User: The target is Staphylococcus aureus phosphopantetheine adenylyltransferase: MEHTIAVIPGSFDPITYGHLDIIERSTDRFDEIHVCVLKNSKKEGTFSLEERMDLIEQSVKHLPNVKVHQFSGLLVDYCEQVGAKTIIRGLRAVSDFEYELRLTSMNKKLNNEIETLYMNV

My starting antibody Fv is: VH: EVQLVESGGSVVQPGRALRLSCAASGITLSKNEMYWVRQAPGKGLEWLGYIFNLSDRAYYADSVKGRFTISRDNSKNTLYLQMNSLRIEDTAVYYCAKAGPPKSRESGTLDVWGQGTTVTVSS VL: QSVLTQPRSVSGSPGQSVTISCTGTSSYLGKGARLSWYQQHPGKAPKFMIYDVSKRASGVPDRFSGSKSGNTASLIISGLQAEDEADYYCSSGHGSNEIVFGGGTQLTVL

The predicted pose of the binder on its target:
Amino acid sequence: MEHTIAVIPGSFDPITYGHLDIIERSTDRFDEIHVCVLKNSKKEGTFSLEERMDLIEQSVKHLPNVKVHQFSGLLVDYCEQVGAKTIIRGLRAVSDFEYELRLTSMNKKLNNEIETLYMNV
Amino acid sequence: EVQLVESGGSVVQPGRALRLSCAASGITLSKNEMYWVRQAPGKGLEWLGYIFNLSDRAYYADSVKGRFTISRDNSKNTLYLQMNSLRIEDTAVYYCAKAGPPKSRESGTLDVWGQGTTVTVSS
Amino acid sequence: QSVLTQPRSVSGSPGQSVTISCTGTSSYLGKGARLSWYQQHPGKAPKFMIYDVSKRASGVPDRFSGSKSGNTASLIISGLQAEDEADYYCSSGHGSNEIVFGGGTQLTVL
């Protein structure tokens, strides 16, 4: 059986129960989950990158198939490098839909082997 | 084909520092997750930490966090363990190990090990 | 004390079967956990034997098998041979990128 990997990207500034809900609901659907913090965001955060990483790590310690990493550059390149074929994002509000659709379409054009799944928050 | 050779083990006094090396052949370190594991005399295996192949971020066991540093030099295909503030309980054989291939169910396992290098901390 | 509990020692006679257990909490052995087993002869480095609970590493004889039920994993060695006398360690991942080893089991072949 193929080893299935999904990536859950975000700023996680900080991780919330909404984020954790998506992470936990994903653990049964994939062999491995990468929770990935965007390293070079132009948006200044409330917490430093190391603080955000630590909070995520503490929040997911109970999940044996979750790894916590950081990335820079294109998300689809990270996915290719680690062998992930699925990106999982939360969709909370209708106002986010057009942005998310554009992002998903761009990622699909960059690498058509990678799919984005949206979960209701 | 894949070989890992540790070196740098010696006898040192408490409080001193020591750097261990793990020379790799048959693989490219920057494409593999690498681990350090130690074994005190007569004791079991203890995971010390690892370095993720897509970054310089390393992860450490609580027992060594703050005292040990894992790094690599991709141009020399060599993994390092810098050990500071050594204690008598750090006496052990130190192994480097390679994770199983990414994109497989062997990932997260330690599929290739070096032969180990011995560190003895005594006054 | 390891968070993965193994018996200190087990023994068996040539040709018999032995089972080595590995028990932990759901954080280490629950759903989604991928458990592995390592063999170590005296003075040697550990050897990778079993991954993903039950799959044999390349070159490992089929008399070695693995299973998991609930929060207990088992390494089963059938047709026991003198060369199987060694220490055996289970290992599992833990969230936040950590791994752990069991305390180890000394197998004696009598």

Where does it sit?

Advisor: It covers a strand around Lys67 to Gln70, neighbouring helices and residues near the N-terminus. H: and L: mark the antibody's heavy and light chains, each numbered sequentially, and unprefixed residues are the target's. Every structure and binding outcome here is predicted, with nothing measured.

User: Do H:Leu54 to Ala and H:Ser104 to Tyr hurt or help?

Advisor: They hurt predicted binding badly. No reliable pose emerges. Alanine may be too short to replace leucine against Tyr78 and Gln81, or tyrosine may crowd His3, which serine only grazes.

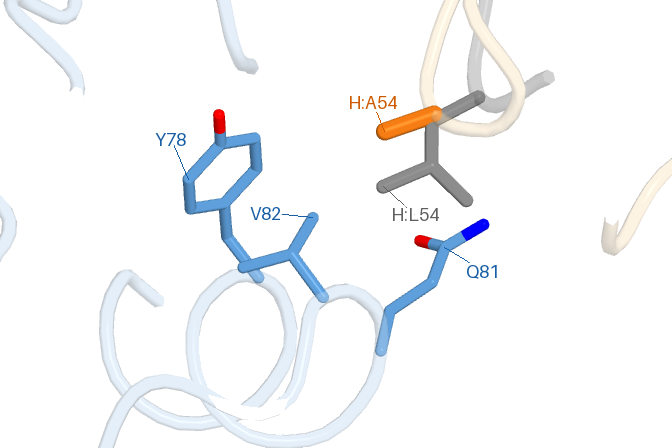
H:Leu54 to Ala near Tyr78, Gln81 and Val82, with the old side chain gray, the new orange and the target blue. In every panel, a dashed line is a polar contact in that particular model; the description keeps to bonds found in a majority of the models.

User: Is binding better or worse with L:Arg34 to His and L:Gly95 to Tyr?

Advisor: Much worse, the model suggests. The placement becomes uncertain. Histidine is unlikely to replace arginine's salt bridge to Glu32, and tyrosine may disturb glycine's backbone hydrogen bond to Lys61.

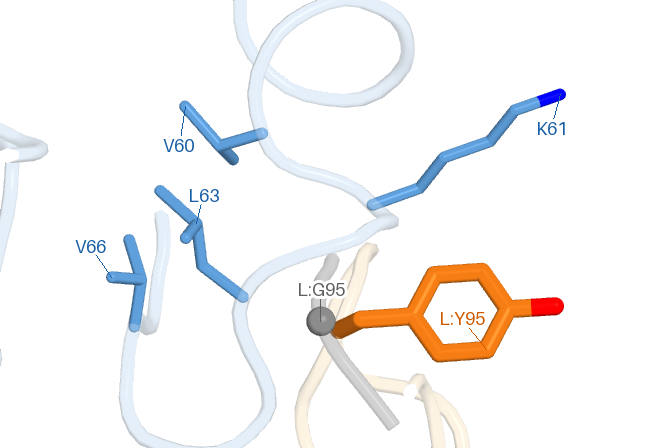
L:Gly95 to Tyr near Val60, Lys61 and Leu63.

User: Are H:Arg105 to Lys and L:Asn97 to Ser a gain or a loss?

Advisor: Seemingly a large loss, with no dependable pose predicted. Lysine keeps the charge but lacks arginine's flat tip for His3 and Asp31. Serine may fall short of the Val68 backbone, which asparagine hydrogen-bonds.

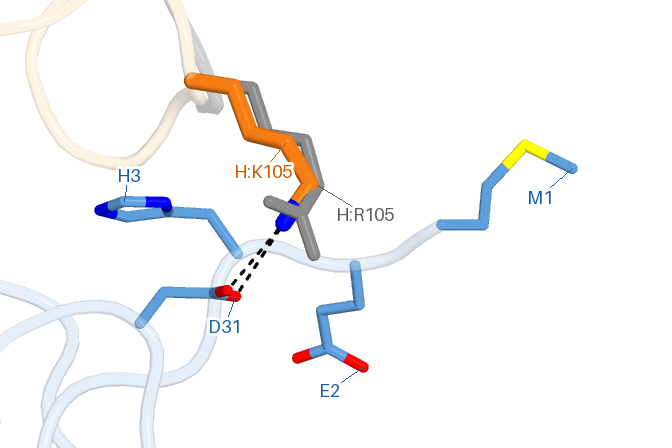
H:Arg105 to Lys near His3 and Asp31.

User: Would you keep H:Arg57 to Leu with L:Gly32 to Ala?

Advisor: Drop them; predicted binding suffers. Leucine trades salt bridges with Glu50 and Glu57 for contact with Gln70. Alanine settles against Asn65, but L:Arg34 loses its bridge to Glu32.

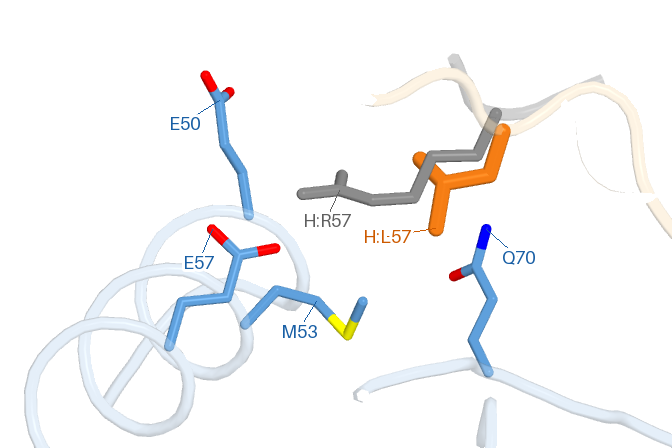
H:Arg57 to Leu near Glu50, Glu57 and Gln70.

User: How do H:Leu54 to Val and H:Ser55 to Asp affect complex formation?

Advisor: It is predicted to be favoured, so this becomes the parent sequence. Valine preserves the packing against Tyr78 and Gln81, while aspartate adds a hydrogen bond to Gln70. That may offset the lost salt bridges from H:Glu33 to Lys67 and H:Arg57 to Glu57.

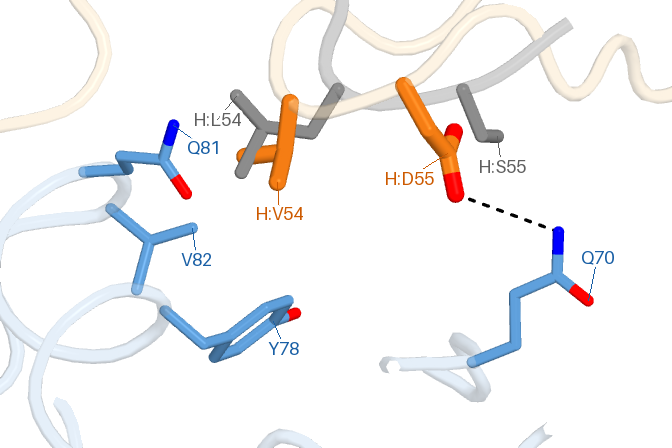
H:Leu54 to Val and H:Ser55 to Asp near Gln70, Tyr78 and Gln81.

User: Do H:Val54 to Ile and H:Arg57 to Tyr help or hurt?

Advisor: They hurt, by prediction. Isoleucine touches the same residues as valine, while tyrosine gives up Glu50 and Met53. H:Glu33 regains Lys67, but H:Asp55 loses its bond to Gln70.

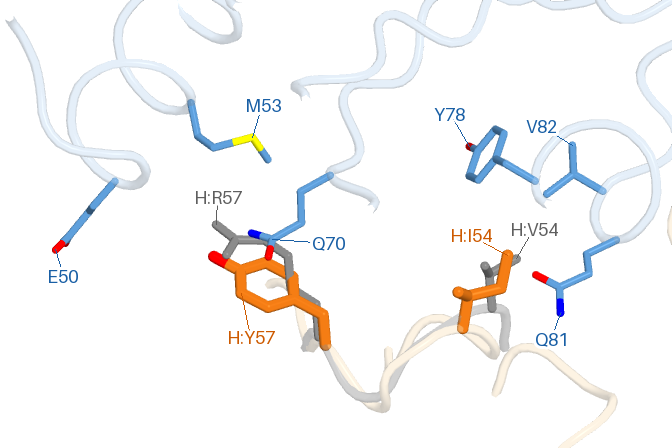
H:Val54 to Ile and H:Arg57 to Tyr near Glu50, Gln70 and Tyr78.

User: Is H:Arg57 to Tyr with H:Ser104 to Thr better or worse?

Advisor: Most likely worse, as modelled. Tyrosine retains contact with Met53 and Gln70 but forfeits the Glu50 salt bridge. Threonine, like serine, only brushes His3, offering little in return.

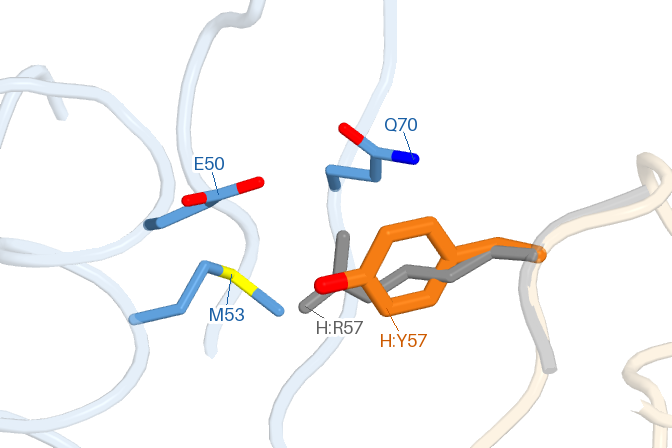
H:Arg57 to Tyr near Glu50, Met53 and Gln70.

User: Gain or loss for H:Asp55 to His with H:Arg105 to Trp?

Advisor: A large predicted loss. The model cannot place the antibody reliably. Tryptophan cannot form a salt bridge with Asp31, and histidine may not reproduce the bond to Gln70.

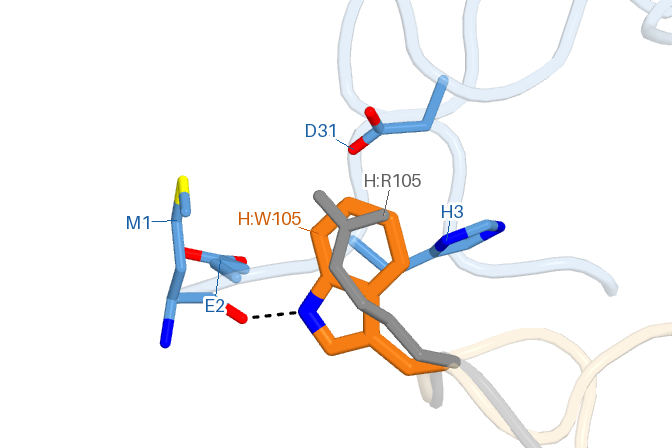
H:Arg105 to Trp near His3 and Asp31.

User: Keep or drop H:Asn53 to Phe with H:Arg57 to Tyr?

Advisor: Keep them as the new parent sequence; predicted binding improves. Asparagine hardly reaches Gln81, whereas phenylalanine lies against Gln81 and Val82. Tyrosine again sacrifices the Glu50 bridge. Since it accompanies losses in earlier trials, the new phenylalanine packing is the likelier benefit, though no trial isolates it.

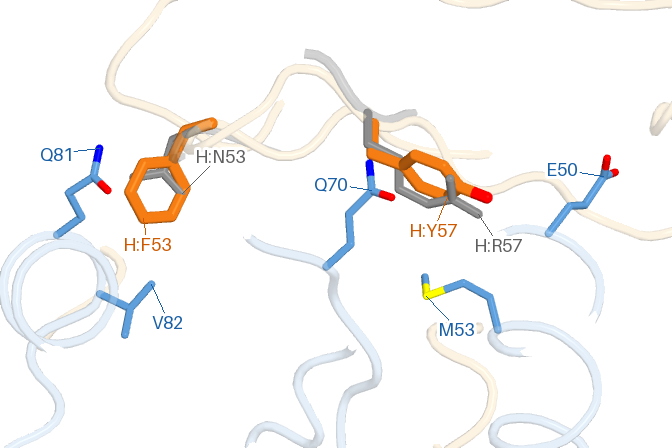
H:Arg57 to Tyr and H:Asn53 to Phe near Met53, Gln70, Gln81 and Val82.

User: What do H:Tyr50 to Leu and L:Ser96 to Ala do to complex formation?

Advisor: They are predicted to leave it about the same, so the parent sequence stays. Leucine loses only a marginal contact with His69. Alanine rests on Glu57 and forms a backbone hydrogen bond with Val66, without evident net benefit.

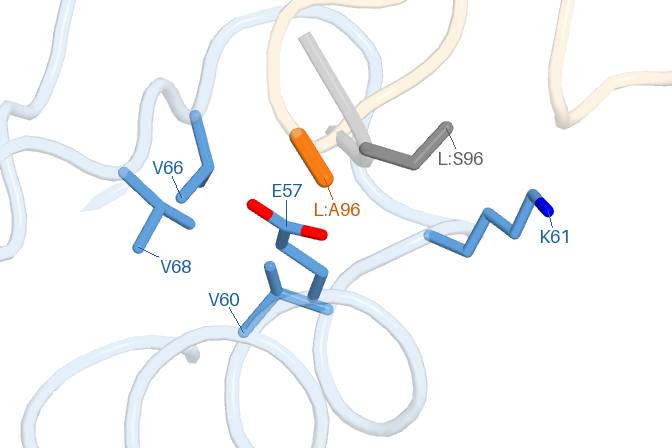
L:Ser96 to Ala near Glu57 and Val66.

User: Do H:Phe53 to Asn and L:Asn97 to Arg hurt or help?

Advisor: They hurt predicted binding greatly. Arginine makes salt bridges with Glu50 and Asp54 but abandons Val68, and the phenylalanine packing on Gln81 and Val82 disappears. New charge pairs apparently do not compensate.

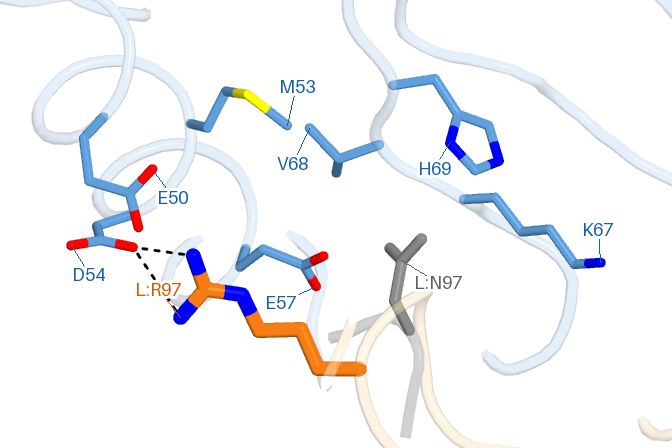
L:Asn97 to Arg near Glu50, Asp54 and Val68.

User: Better or worse with L:Ala33 to Arg and L:Asn97 to Met?

Advisor: Far worse, the prediction suggests. Arginine leaves Pro64 for Lys61 and His62. Methionine touches Val68 without asparagine's hydrogen bond. The antibody shifts, and H:Tyr59 loses its bonds to Val68 and His69.

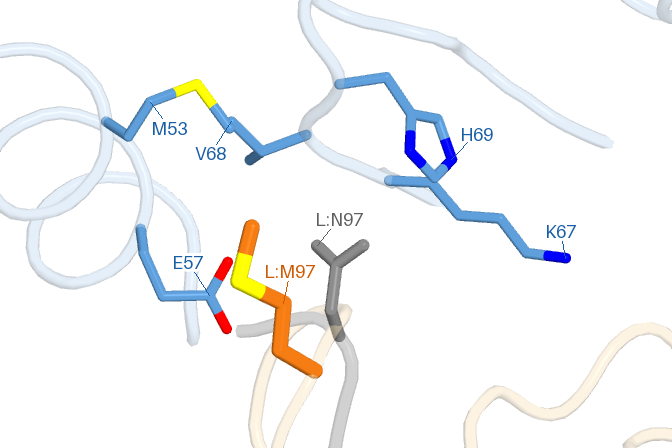
L:Asn97 to Met near Lys67, Val68 and His69.

User: Are H:Phe52 to Trp and L:Gly93 to Glu a gain or a loss?

Advisor: Seemingly a loss, as computed. Tryptophan reaches His34 and Val82 and hydrogen-bonds to His69, but leaves Tyr78. Glutamate pairs with Lys67 yet sits near Glu32, which probably repels it.

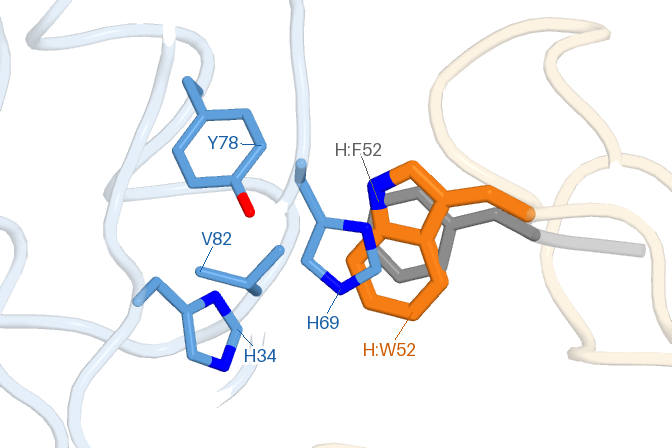
H:Phe52 to Trp near His34, His69, Tyr78 and Val82.

User: Would you keep H:Asn32 to Tyr with H:Pro101 to Asp?

Advisor: Keep them as the new parent sequence; predicted binding improves. Neither position steadily touches the target, before or after, so direct contacts do not explain it. H:Arg105 gains a hydrogen bond to His3 and packing against Asp31, perhaps through a change in loop shape.

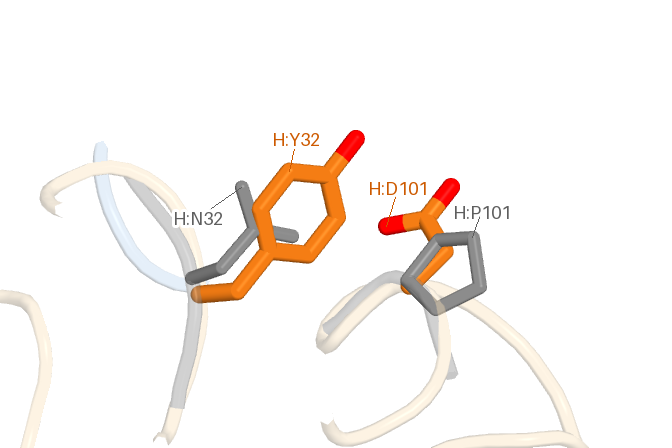
H:Asn32 to Tyr and H:Pro101 to Asp, with no target residue close enough to draw.

User: How do H:Phe53 to Asn and H:Asp55 to Ser affect complex formation?

Advisor: It is predicted to be strongly disfavoured. Both positions disengage, losing the packing on Gln81 and Val82 and the bond to Gln70. This supports their joint value without separating them.

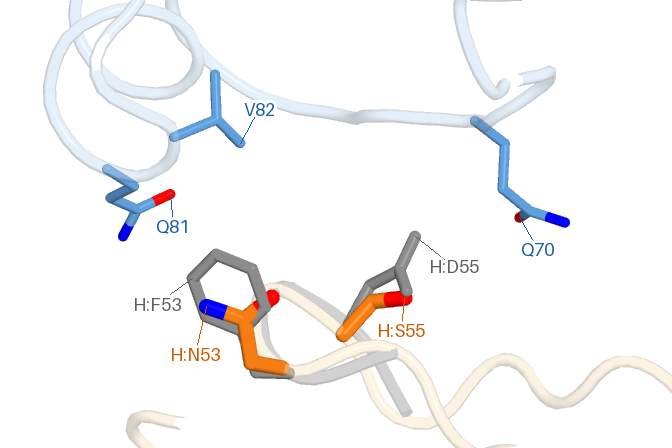
H:Phe53 to Asn and H:Asp55 to Ser near Gln70, Gln81 and Val82.

User: Do L:His94 to Tyr and L:Gly95 to Leu help or hurt?

Advisor: Neither, by prediction, so the parent sequence stays. Tyrosine moves from Pro64 to Glu32, Lys67 and the Asn65 backbone. Leucine covers Leu63 and Pro64, while L:Ala33 loses Pro64. Bulk at L:95 can evidently be tolerated.

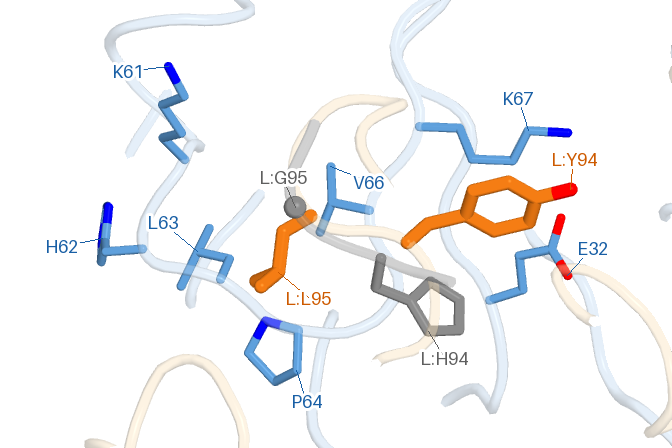
L:His94 to Tyr and L:Gly95 to Leu near Glu32, Leu63, Pro64 and Lys67.

User: Better or worse with H:Phe52 to Arg and H:Asp55 to Val?

Advisor: Much worse, the model suggests. Arginine hydrogen-bonds to His69 and Tyr78 but loses phenylalanine's packing on Tyr78. Valine's nonpolar side chain cannot hydrogen-bond to Gln70, and H:Arg105 also loses some contacts.

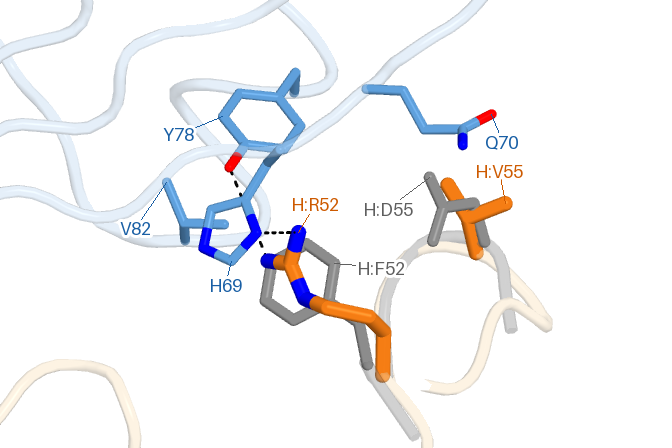
H:Phe52 to Arg and H:Asp55 to Val near His69, Gln70 and Tyr78.

User: Which design is best overall?

Advisor: The one carrying H:Tyr32, H:Phe53, H:Val54, H:Asp55, H:Tyr57 and H:Asp101, with the original light chain. Its predicted binding is far better than the start's, and its modelled interface is confident.

Its sequence is: VH: EVQLVESGGSVVQPGRALRLSCAASGITLSKYEMYWVRQAPGKGLEWLGYIFFVDDYAYYADSVKGRFTISRDNSKNTLYLQMNSLRIEDTAVYYCAKAGDPKSRESGTLDVWGQGTTVTVSS VL: QSVLTQPRSVSGSPGQSVTISCTGTSSYLGKGARLSWYQQHPGKAPKFMIYDVSKRASGVPDRFSGSKSGNTASLIISGLQAEDEADYYCSSGHGSNEIVFGGGTQLTVL

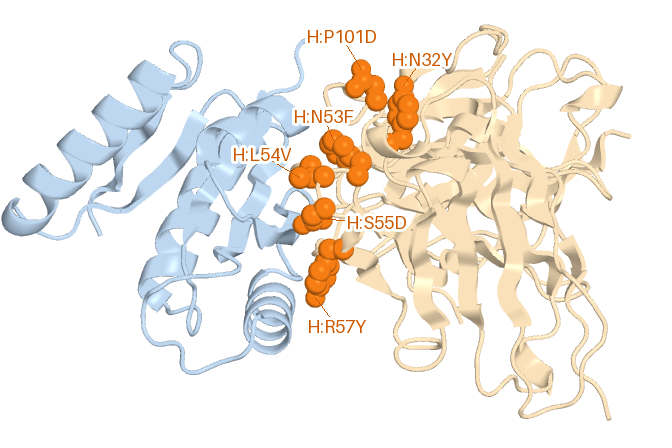
The final complex, with the target pale blue, the antibody pale orange and changed side chains as orange spheres.

User: What does this target want from a binder?

Advisor: The predictions favour hydrophobic packing across His69, Tyr78, Gln81 and Val82, supplied by H:Phe52, H:Phe53 and H:Val54, beside a hydrogen-bond acceptor, H:Asp55, for Gln70. They also favour polar groups that reach the Val68 backbone, from H:Tyr59 and L:Asn97, and arginines at H:105 and L:34 for Asp31 and Glu32.

They argue against losing those contacts, removing H:Arg57 without adding packing nearby, or placing an acid near Glu32. Extra salt bridges do not guarantee a predicted gain. Because every trial pairs two mutations, each single-position preference remains an inference.